# Shaping a minibinder for an AraC family regulator

The target, from an AraC family transcriptional regulator of Paucidesulfovibrio: MEIEIKEISPIRVAYMRHVGPYTEVDSVWNQLCAWAGSNGIIGPETRFYGVCHDDPQITPPDKIRYDACMNVPPSVMPNGAVGIQEVFGGKWGMYRHLGPFENLEDSYIRIMGEWLPSSGCELRDGPSVEIYLTDPKHTPAEQLVTEVYFPLV

The starting binder, a 90-residue miniprotein: GIIIDVVIILNAADGGPYILDAPHTISEDGKTLTIDLPPSDEDEKYFVNLFLDDGSQVFAEFIVEADPEKDVEVIIELEDGEPPKVILRR

Modelled complex:
């Protein structure tokens, strides 16, 4: 299992929170994108981040928290269901997940149960961050690429 | 103003939105964007941001209904003082 350790500067993001199973986040992404487009915020430098607060093995599905996030200019302020927060900052491990999204949990289990104990690193409190690198519509599920970031001390 | 650049976003159910590198053309008068999209088994939600030469932006959103057999051509026409017109051709 190859983990890249990185120092990552904080990124200011606009976000909308989904509460429910991680498999049901399309609506919150639609809402965030519609908001961003109608406010002229989307640009070629726009990036999208999934912030995963809860472990689905522990947290009941109807209580799982996921933030749909996008980077925004400093002038963008909180509005209605759209909040502002920072993602990243400090030391992070990155794992490149290859394959279907439903296998992400297995990658998290291996990171935490296999890599972390032997790494000499300590997990910092805070959510994981996901970056979806491949076109999910035109990429076979076995070829999807997701970067998984987890915070380290 | 006239269209000088575009960002095309597909929202896929399983992984969040993706900035799509889709084939597209801007008409000679700069008022019409045409996007070529491949077939799909599912309804797809798209968001398109048009950047104009005067520094302004125009936003469109639309759904392309599932048709696993046919490409779709999306035509977005600028309207003065109006939301853009979106036309889907199969």

The site centers on a target helix bearing Asp26, Trp29, Asn30, Cys33 and Ala34. Around it lie the target's Phe48, Phe101 and Tyr132, a loop containing Ile42, and another running from Leu133 to His138. All structures and effects described here are a model's predictions and have not been verified by experiment.

Each design is made from, and compared with, the best one so far, called the parent sequence.

## The binder's loops and fourth strand

Binder Ser40, in a loop, only grazes target Lys137. What does S40I do?

It is predicted to impair binding severely. Isoleucine merely brushes target His138, and small contact shifts elsewhere do not explain so large a loss.

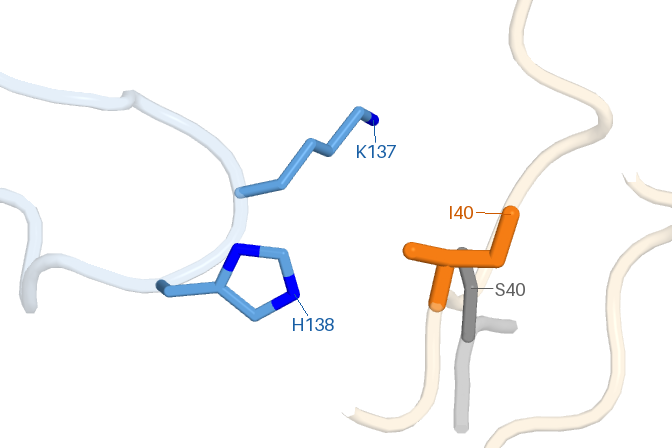
S40I beside target Lys137 and His138, with the old side chain gray, the new one orange and target residues blue. These views use one predicted model apiece and draw its polar contacts as dashes; a bond that most other predictions lack is treated as absent in the text.

In another binder loop, Gly16 skims target Trp29 and Tyr132, Pro17 rests on Trp29, Cys33 and Phe48, and Tyr18 lies along Thr134 to Pro136. How does G16E+P17M+Y18F fare?

Predicted binding is far weaker, with no reliable placement of the binder. A new charge, a lost proline ring and a lost hydroxyl arrive together, so none can be singled out.

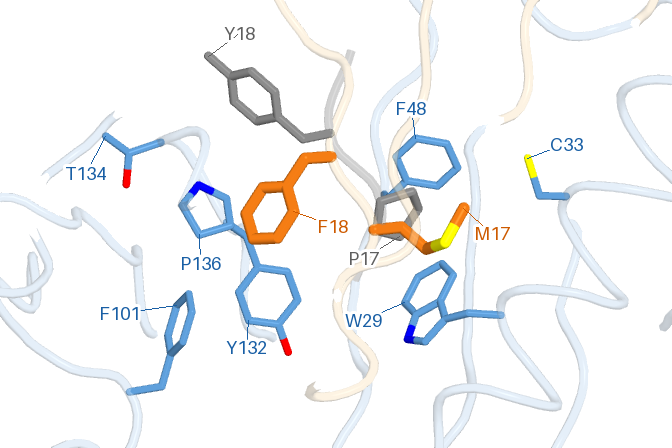
Y18F and P17M near target Trp29, Cys33, Phe48 and Tyr132.

Binder Phe47, on the fourth strand, presses against target Asn30, Cys33 and Ala34. What follows from F47W?

The swap is predicted to destabilize the complex greatly, leaving the binder's position uncertain. Tryptophan's double ring may be too bulky against this helix.

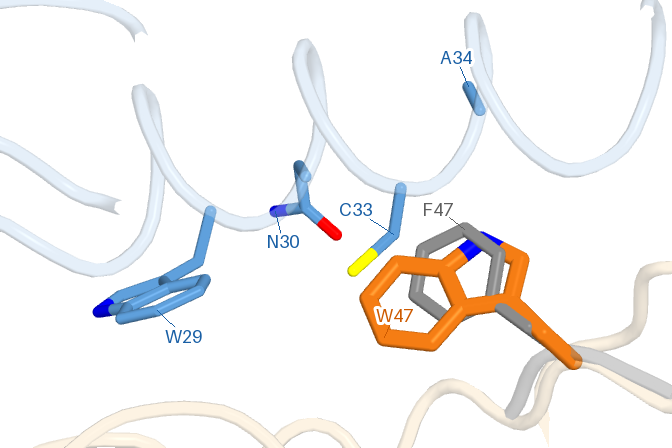
F47W at target Trp29, Asn30, Cys33 and Ala34.

Binder Ala12 touches target Pro136, while Asn49 contacts Ile42 and hydrogen-bonds to its backbone. What happens when both change along with Phe47, in A12L+F47W+N49M?

Predicted binding is much weaker, and no dependable arrangement emerges. F47W does this alone, so little can be learned about the other swaps.

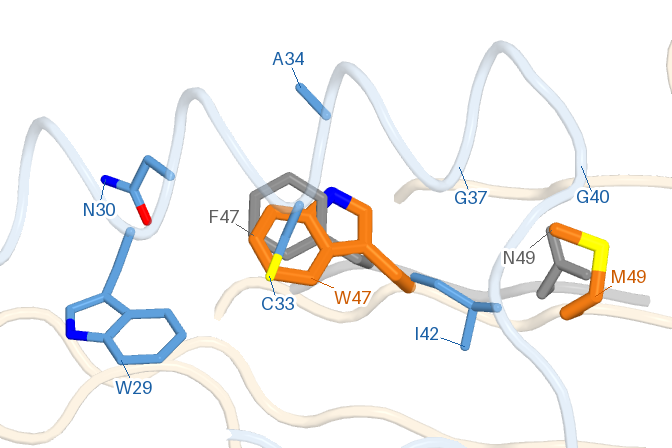
F47W and N49M near target Cys33, Ala34, Gly37 and Ile42.

Binder Leu20, in a loop, sits at the edge of contact with target Asp135 and His138. Does L20I matter?

Predicted binding is essentially unchanged, and the parent sequence stays. Isoleucine only grazes target Asp135, and a similar nonpolar side chain probably serves equally at this loose contact.

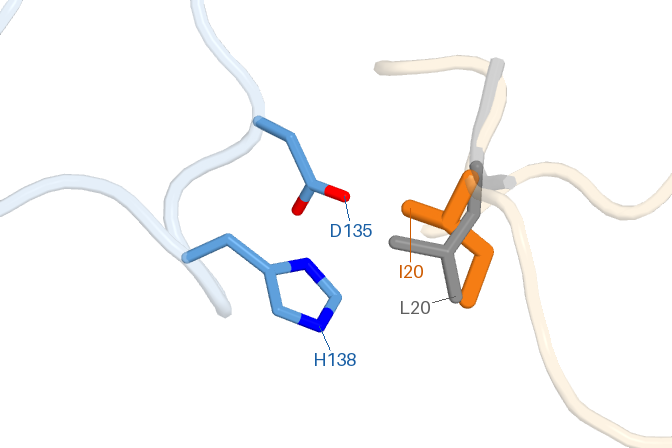
L20I beside target Asp135 and His138.

Binder Gly16 makes only slight contact with target Trp29 and Tyr132. What does G16P do by itself?

It is predicted to improve binding greatly, and this design becomes the parent sequence. Proline nestles against target Trp29, Phe101 and Tyr132, while binder Leu20 reaches Lys137 and binder Asn49 hydrogen-bonds to the Gly37 backbone. The ring likely supplies nonpolar surface for the aromatic cluster, and may also stiffen the loop.

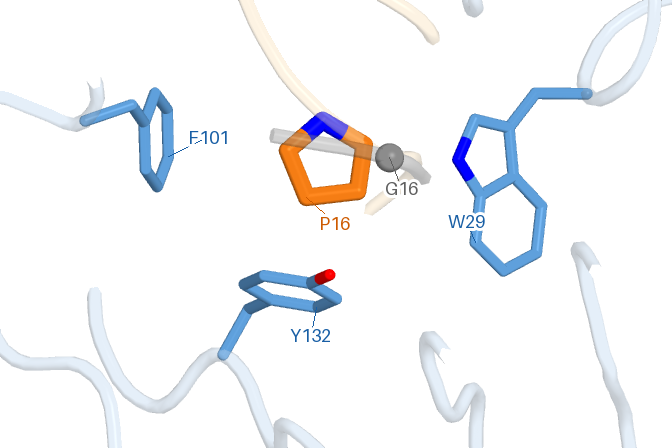
G16P among target Trp29, Phe101 and Tyr132.

Binder Asp14 now brushes target Phe101, Phe51 skims Ile42 and Gly43, and Phe47 still covers Asn30, Cys33 and Ala34. What comes of D14K+F47M+F51H?

The combination is predicted to impair binding sharply. Methionine keeps only target Cys33, lysine and histidine make glancing contacts, and binder Pro16 loses target Phe101. Poorer coverage of the helix is a plausible cause, though no swap is isolated.

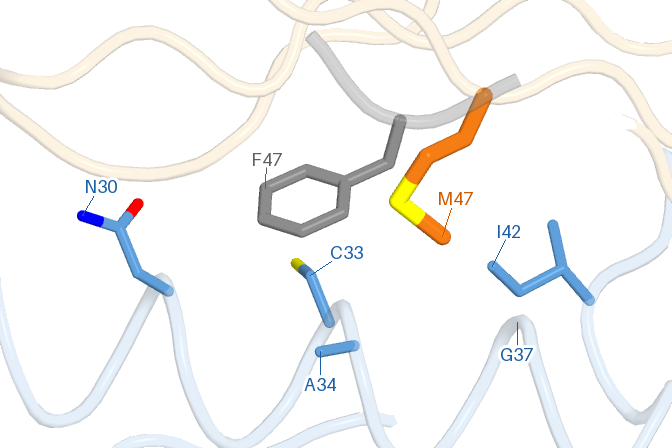
F47M near target Asn30, Cys33 and Ala34.

Binder Glu42 lies in a loop with no lasting target contact. What is the effect of reversing its charge with E42R?

Predicted binding holds level, and the parent sequence is retained. Arginine finds no steady partner either, which probably explains why the charge matters little.

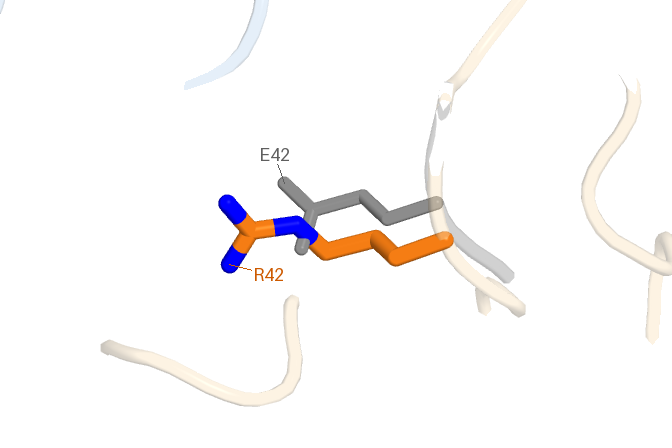
E42R, with no target residue close enough to be drawn.

## The first strand and the contacts around target Lys137

Binder Ile9, on the first strand, leans on target Ile42 and Phe48, while binder Asp14 grazes Phe101 and binder Glu42 has no steady partner. How does I9V+D14G+E42R compare?

Predicted binding is stronger, and all three swaps enter the parent sequence. Valine keeps target Ile42, the new glycine's backbone hydrogen-bonds to target Asp26, and arginine stays free. Since E42R was neutral alone, the gain probably comes from one or both of the others.

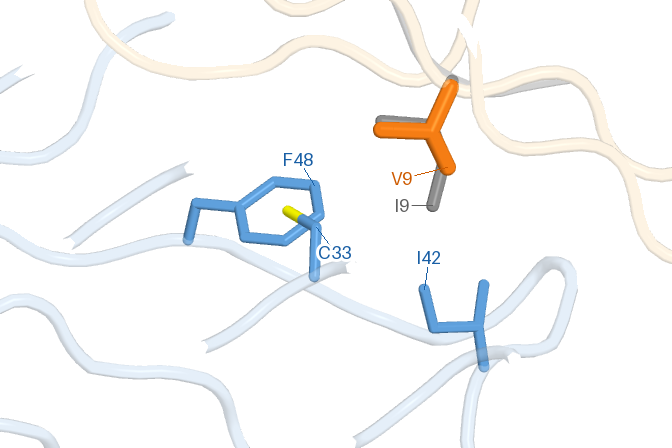
I9V near target Cys33, Ile42 and Phe48.

Binder Leu20 and Glu44 both touch target Lys137, the glutamate through a salt bridge, and binder Lys45 brushes Asn30. What does L20N+E44V+K45S do?

It is predicted to destabilize the complex substantially. Asparagine hydrogen-bonds to target Asp135, serine barely reaches Asn30, and valine touches Lys137 but cannot pair with its charge. Binder Pro38 also loses its packing and backbone hydrogen bond to Lys137. The looser hold on that lysine likely contributes, though the swaps act together.

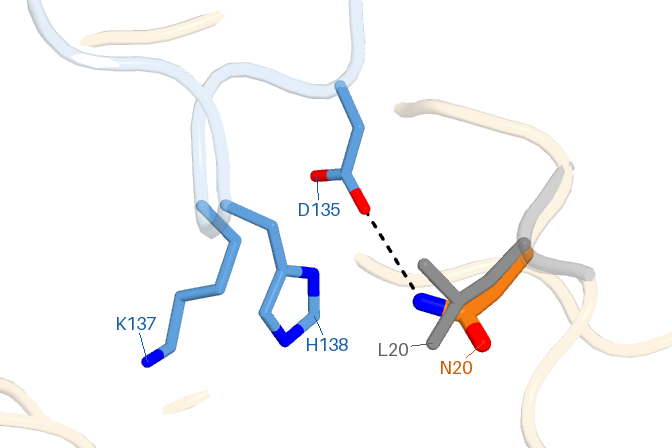
L20N beside target Asp135, Lys137 and His138.

Binder Val9 rests on target Ile42. What happens when V9I restores the original residue?

Predicted binding is weaker, so valine stays. Isoleucine regains target Phe48, although binder Asn49 stops packing against Gly37. The extra carbon may subtly shift how the binder sits. This reversal suggests that valine contributed to the earlier gain, and shows that an added contact need not help.

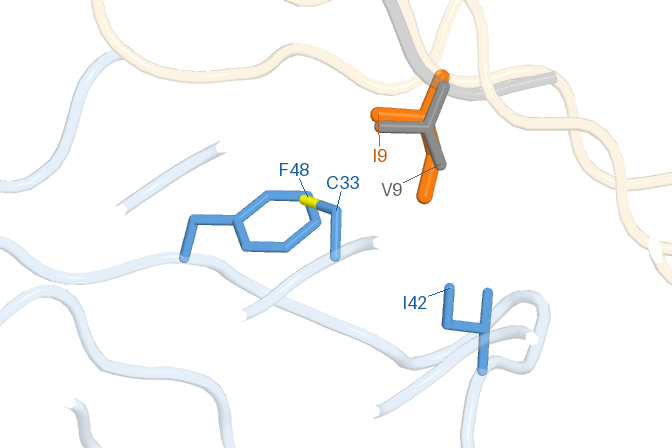
V9I near target Cys33, Ile42 and Phe48.

Further along the strand, binder Asn11 hydrogen-bonds to target Asn30. How does N11V fare?

The swap is predicted to stabilize the complex and joins the parent sequence. Valine fits against target Asp26, Trp29 and Asn30. Covering this part of the helix with nonpolar surface seems worth more than a hydrogen bond that water could also supply.

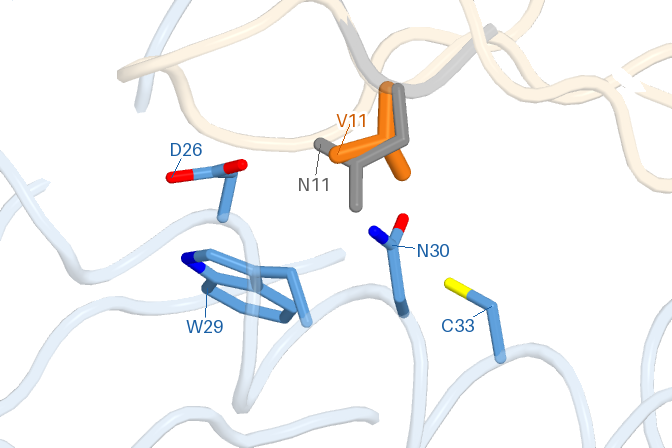
N11V against target Asp26, Trp29, Asn30 and Cys33.

Binder Leu20 lies against target Lys137. What does L20N do alone?

It is predicted to impair binding. Asparagine trades the Lys137 contact for a hydrogen bond to target Asp135. Given the earlier tolerance of isoleucine, this position probably prefers a nonpolar side chain, which can lie along lysine's hydrocarbon stem.

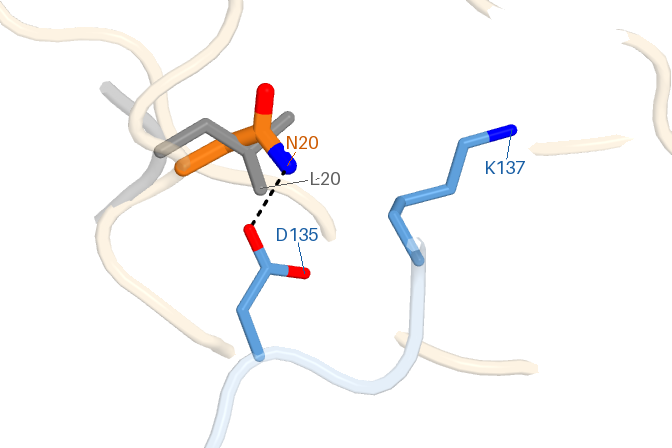
L20N beside target Asp135 and Lys137.

Binder Val11 covers target Asp26, Trp29 and Asn30. What changes with V11K?

Predicted binding is about the same, so valine remains. Lysine still lies against target Asp26 and Trp29 and adds a salt bridge to Asp26, but gives up Asn30. Its long stem likely replaces some of valine's surface, with the charge pair offsetting what is lost.

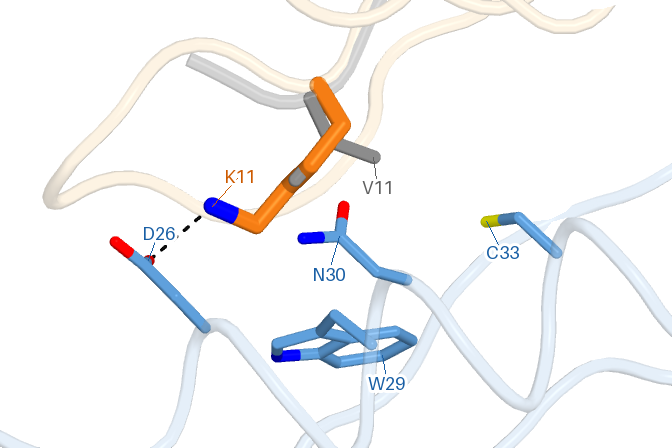
V11K near target Asp26, Trp29, Asn30 and Cys33.

What if binder Val11, with those same helix contacts, is replaced through V11S?

The complex is predicted to be destabilized. Serine hydrogen-bonds to target Asn30 but leaves Asp26 and Trp29, and binder Val9 loses its packing too. Like asparagine, it probably offers too little of the nonpolar surface that valine and lysine provide.

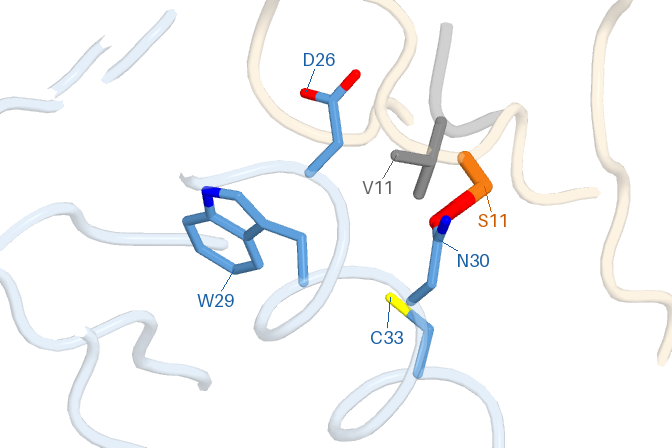
V11S near target Asp26, Trp29, Asn30 and Cys33.

## The aromatic cluster and the fifth strand

Binder Gly15 skims target Asp26 and Trp29, Pro16 sits among Trp29, Phe101 and Tyr132, and Glu61 grazes Ala34. What results from G15D+P16V+E61D?

Predicted binding barely moves, and the parent sequence stands. Valine keeps proline's aromatic partners, binder Asp15 makes only light contacts, and binder Asp61 has no steady ones. A compact nonpolar side chain may be what position 16 mainly needs, though the swaps could mask one another.

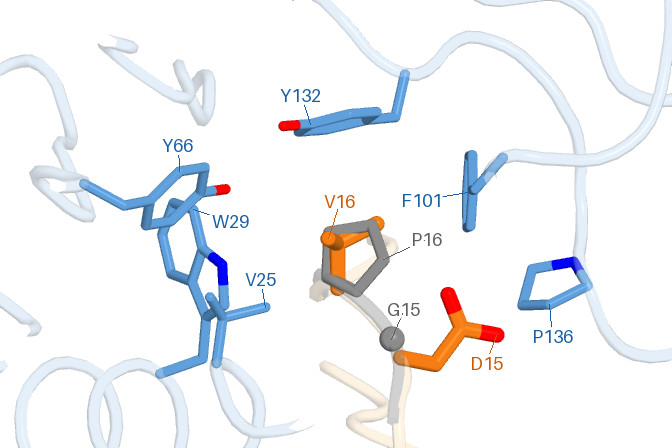
P16V and G15D near target Val25, Trp29, Phe101 and Tyr132.

Binder Pro17 contacts target Trp29, Cys33 and Phe48, Ile19 contacts Thr46 and Phe48, and Phe59, on the fifth strand, covers Gly37 and Ser38. How does P17M+I19H+F59Y compare?

This design is predicted to impair binding. Tyrosine keeps phenylalanine's contacts, but methionine loses target Cys33, histidine only brushes Thr46, and binder Pro16 slips off Trp29. Disturbed loop packing is a likely cause, although no single swap can be blamed.

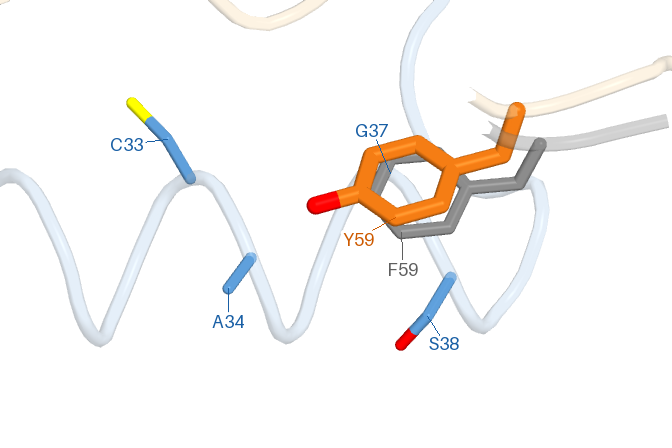
F59Y near target Cys33, Ala34, Gly37 and Ser38.

Binder Phe59 lies over target Gly37 and Ser38. What does F59H do?

Predicted binding is little altered, and phenylalanine is kept. Histidine covers the same residues, while binder Glu61 gains contact with target Ala34. This shallow spot appears to accept a smaller, more polar ring.

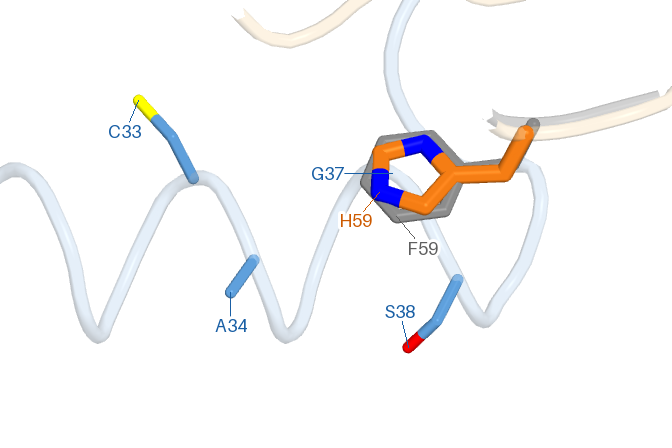
F59H near target Cys33, Ala34, Gly37 and Ser38.

## What the target asks of a binder

The best design carries I9V+N11V+D14G+G16P+E42R. Its interface is modelled with confidence, and its predicted binding is far stronger than that of the starting binder.

Its sequence: GIIIDVVIVLVAAGGPPYILDAPHTISEDGKTLTIDLPPSDRDEKYFVNLFLDDGSQVFAEFIVEADPEKDVEVIIELEDGEPPKVILRR

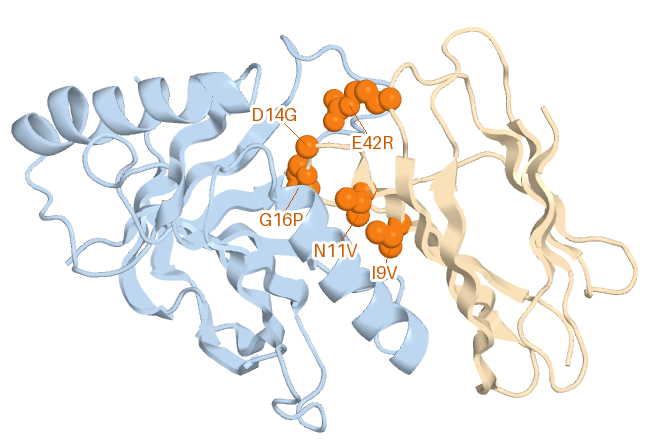
The whole final complex, with the target pale blue, the binder pale orange and side chains that differ from the start as orange spheres.

The predictions favor compact nonpolar side chains around target Trp29. Proline at binder position 16 gives the clearest gain, filling the space beside Trp29, Phe101 and Tyr132, and valine may also serve. Binder position 11 suits valine or lysine, while position 9 prefers valine to isoleucine. Binder Gly14 offers a backbone hydrogen bond to target Asp26, though its own contribution is untested.

The predictions also favor keeping binder Phe47 against the target helix, Pro17 and Ile19 against target Phe48, and Leu20 and Glu44 around target Lys137. The evidence for binder positions 17, 19 and 44 comes only from combined swaps. Binder position 59 tolerates histidine, and position 42 accepts either charge.

The swaps to avoid, by these predictions, are tryptophan at binder position 47, isoleucine at 40, and short polar residues at 11 or 20, where a hydrogen bond appears not to repay the lost packing.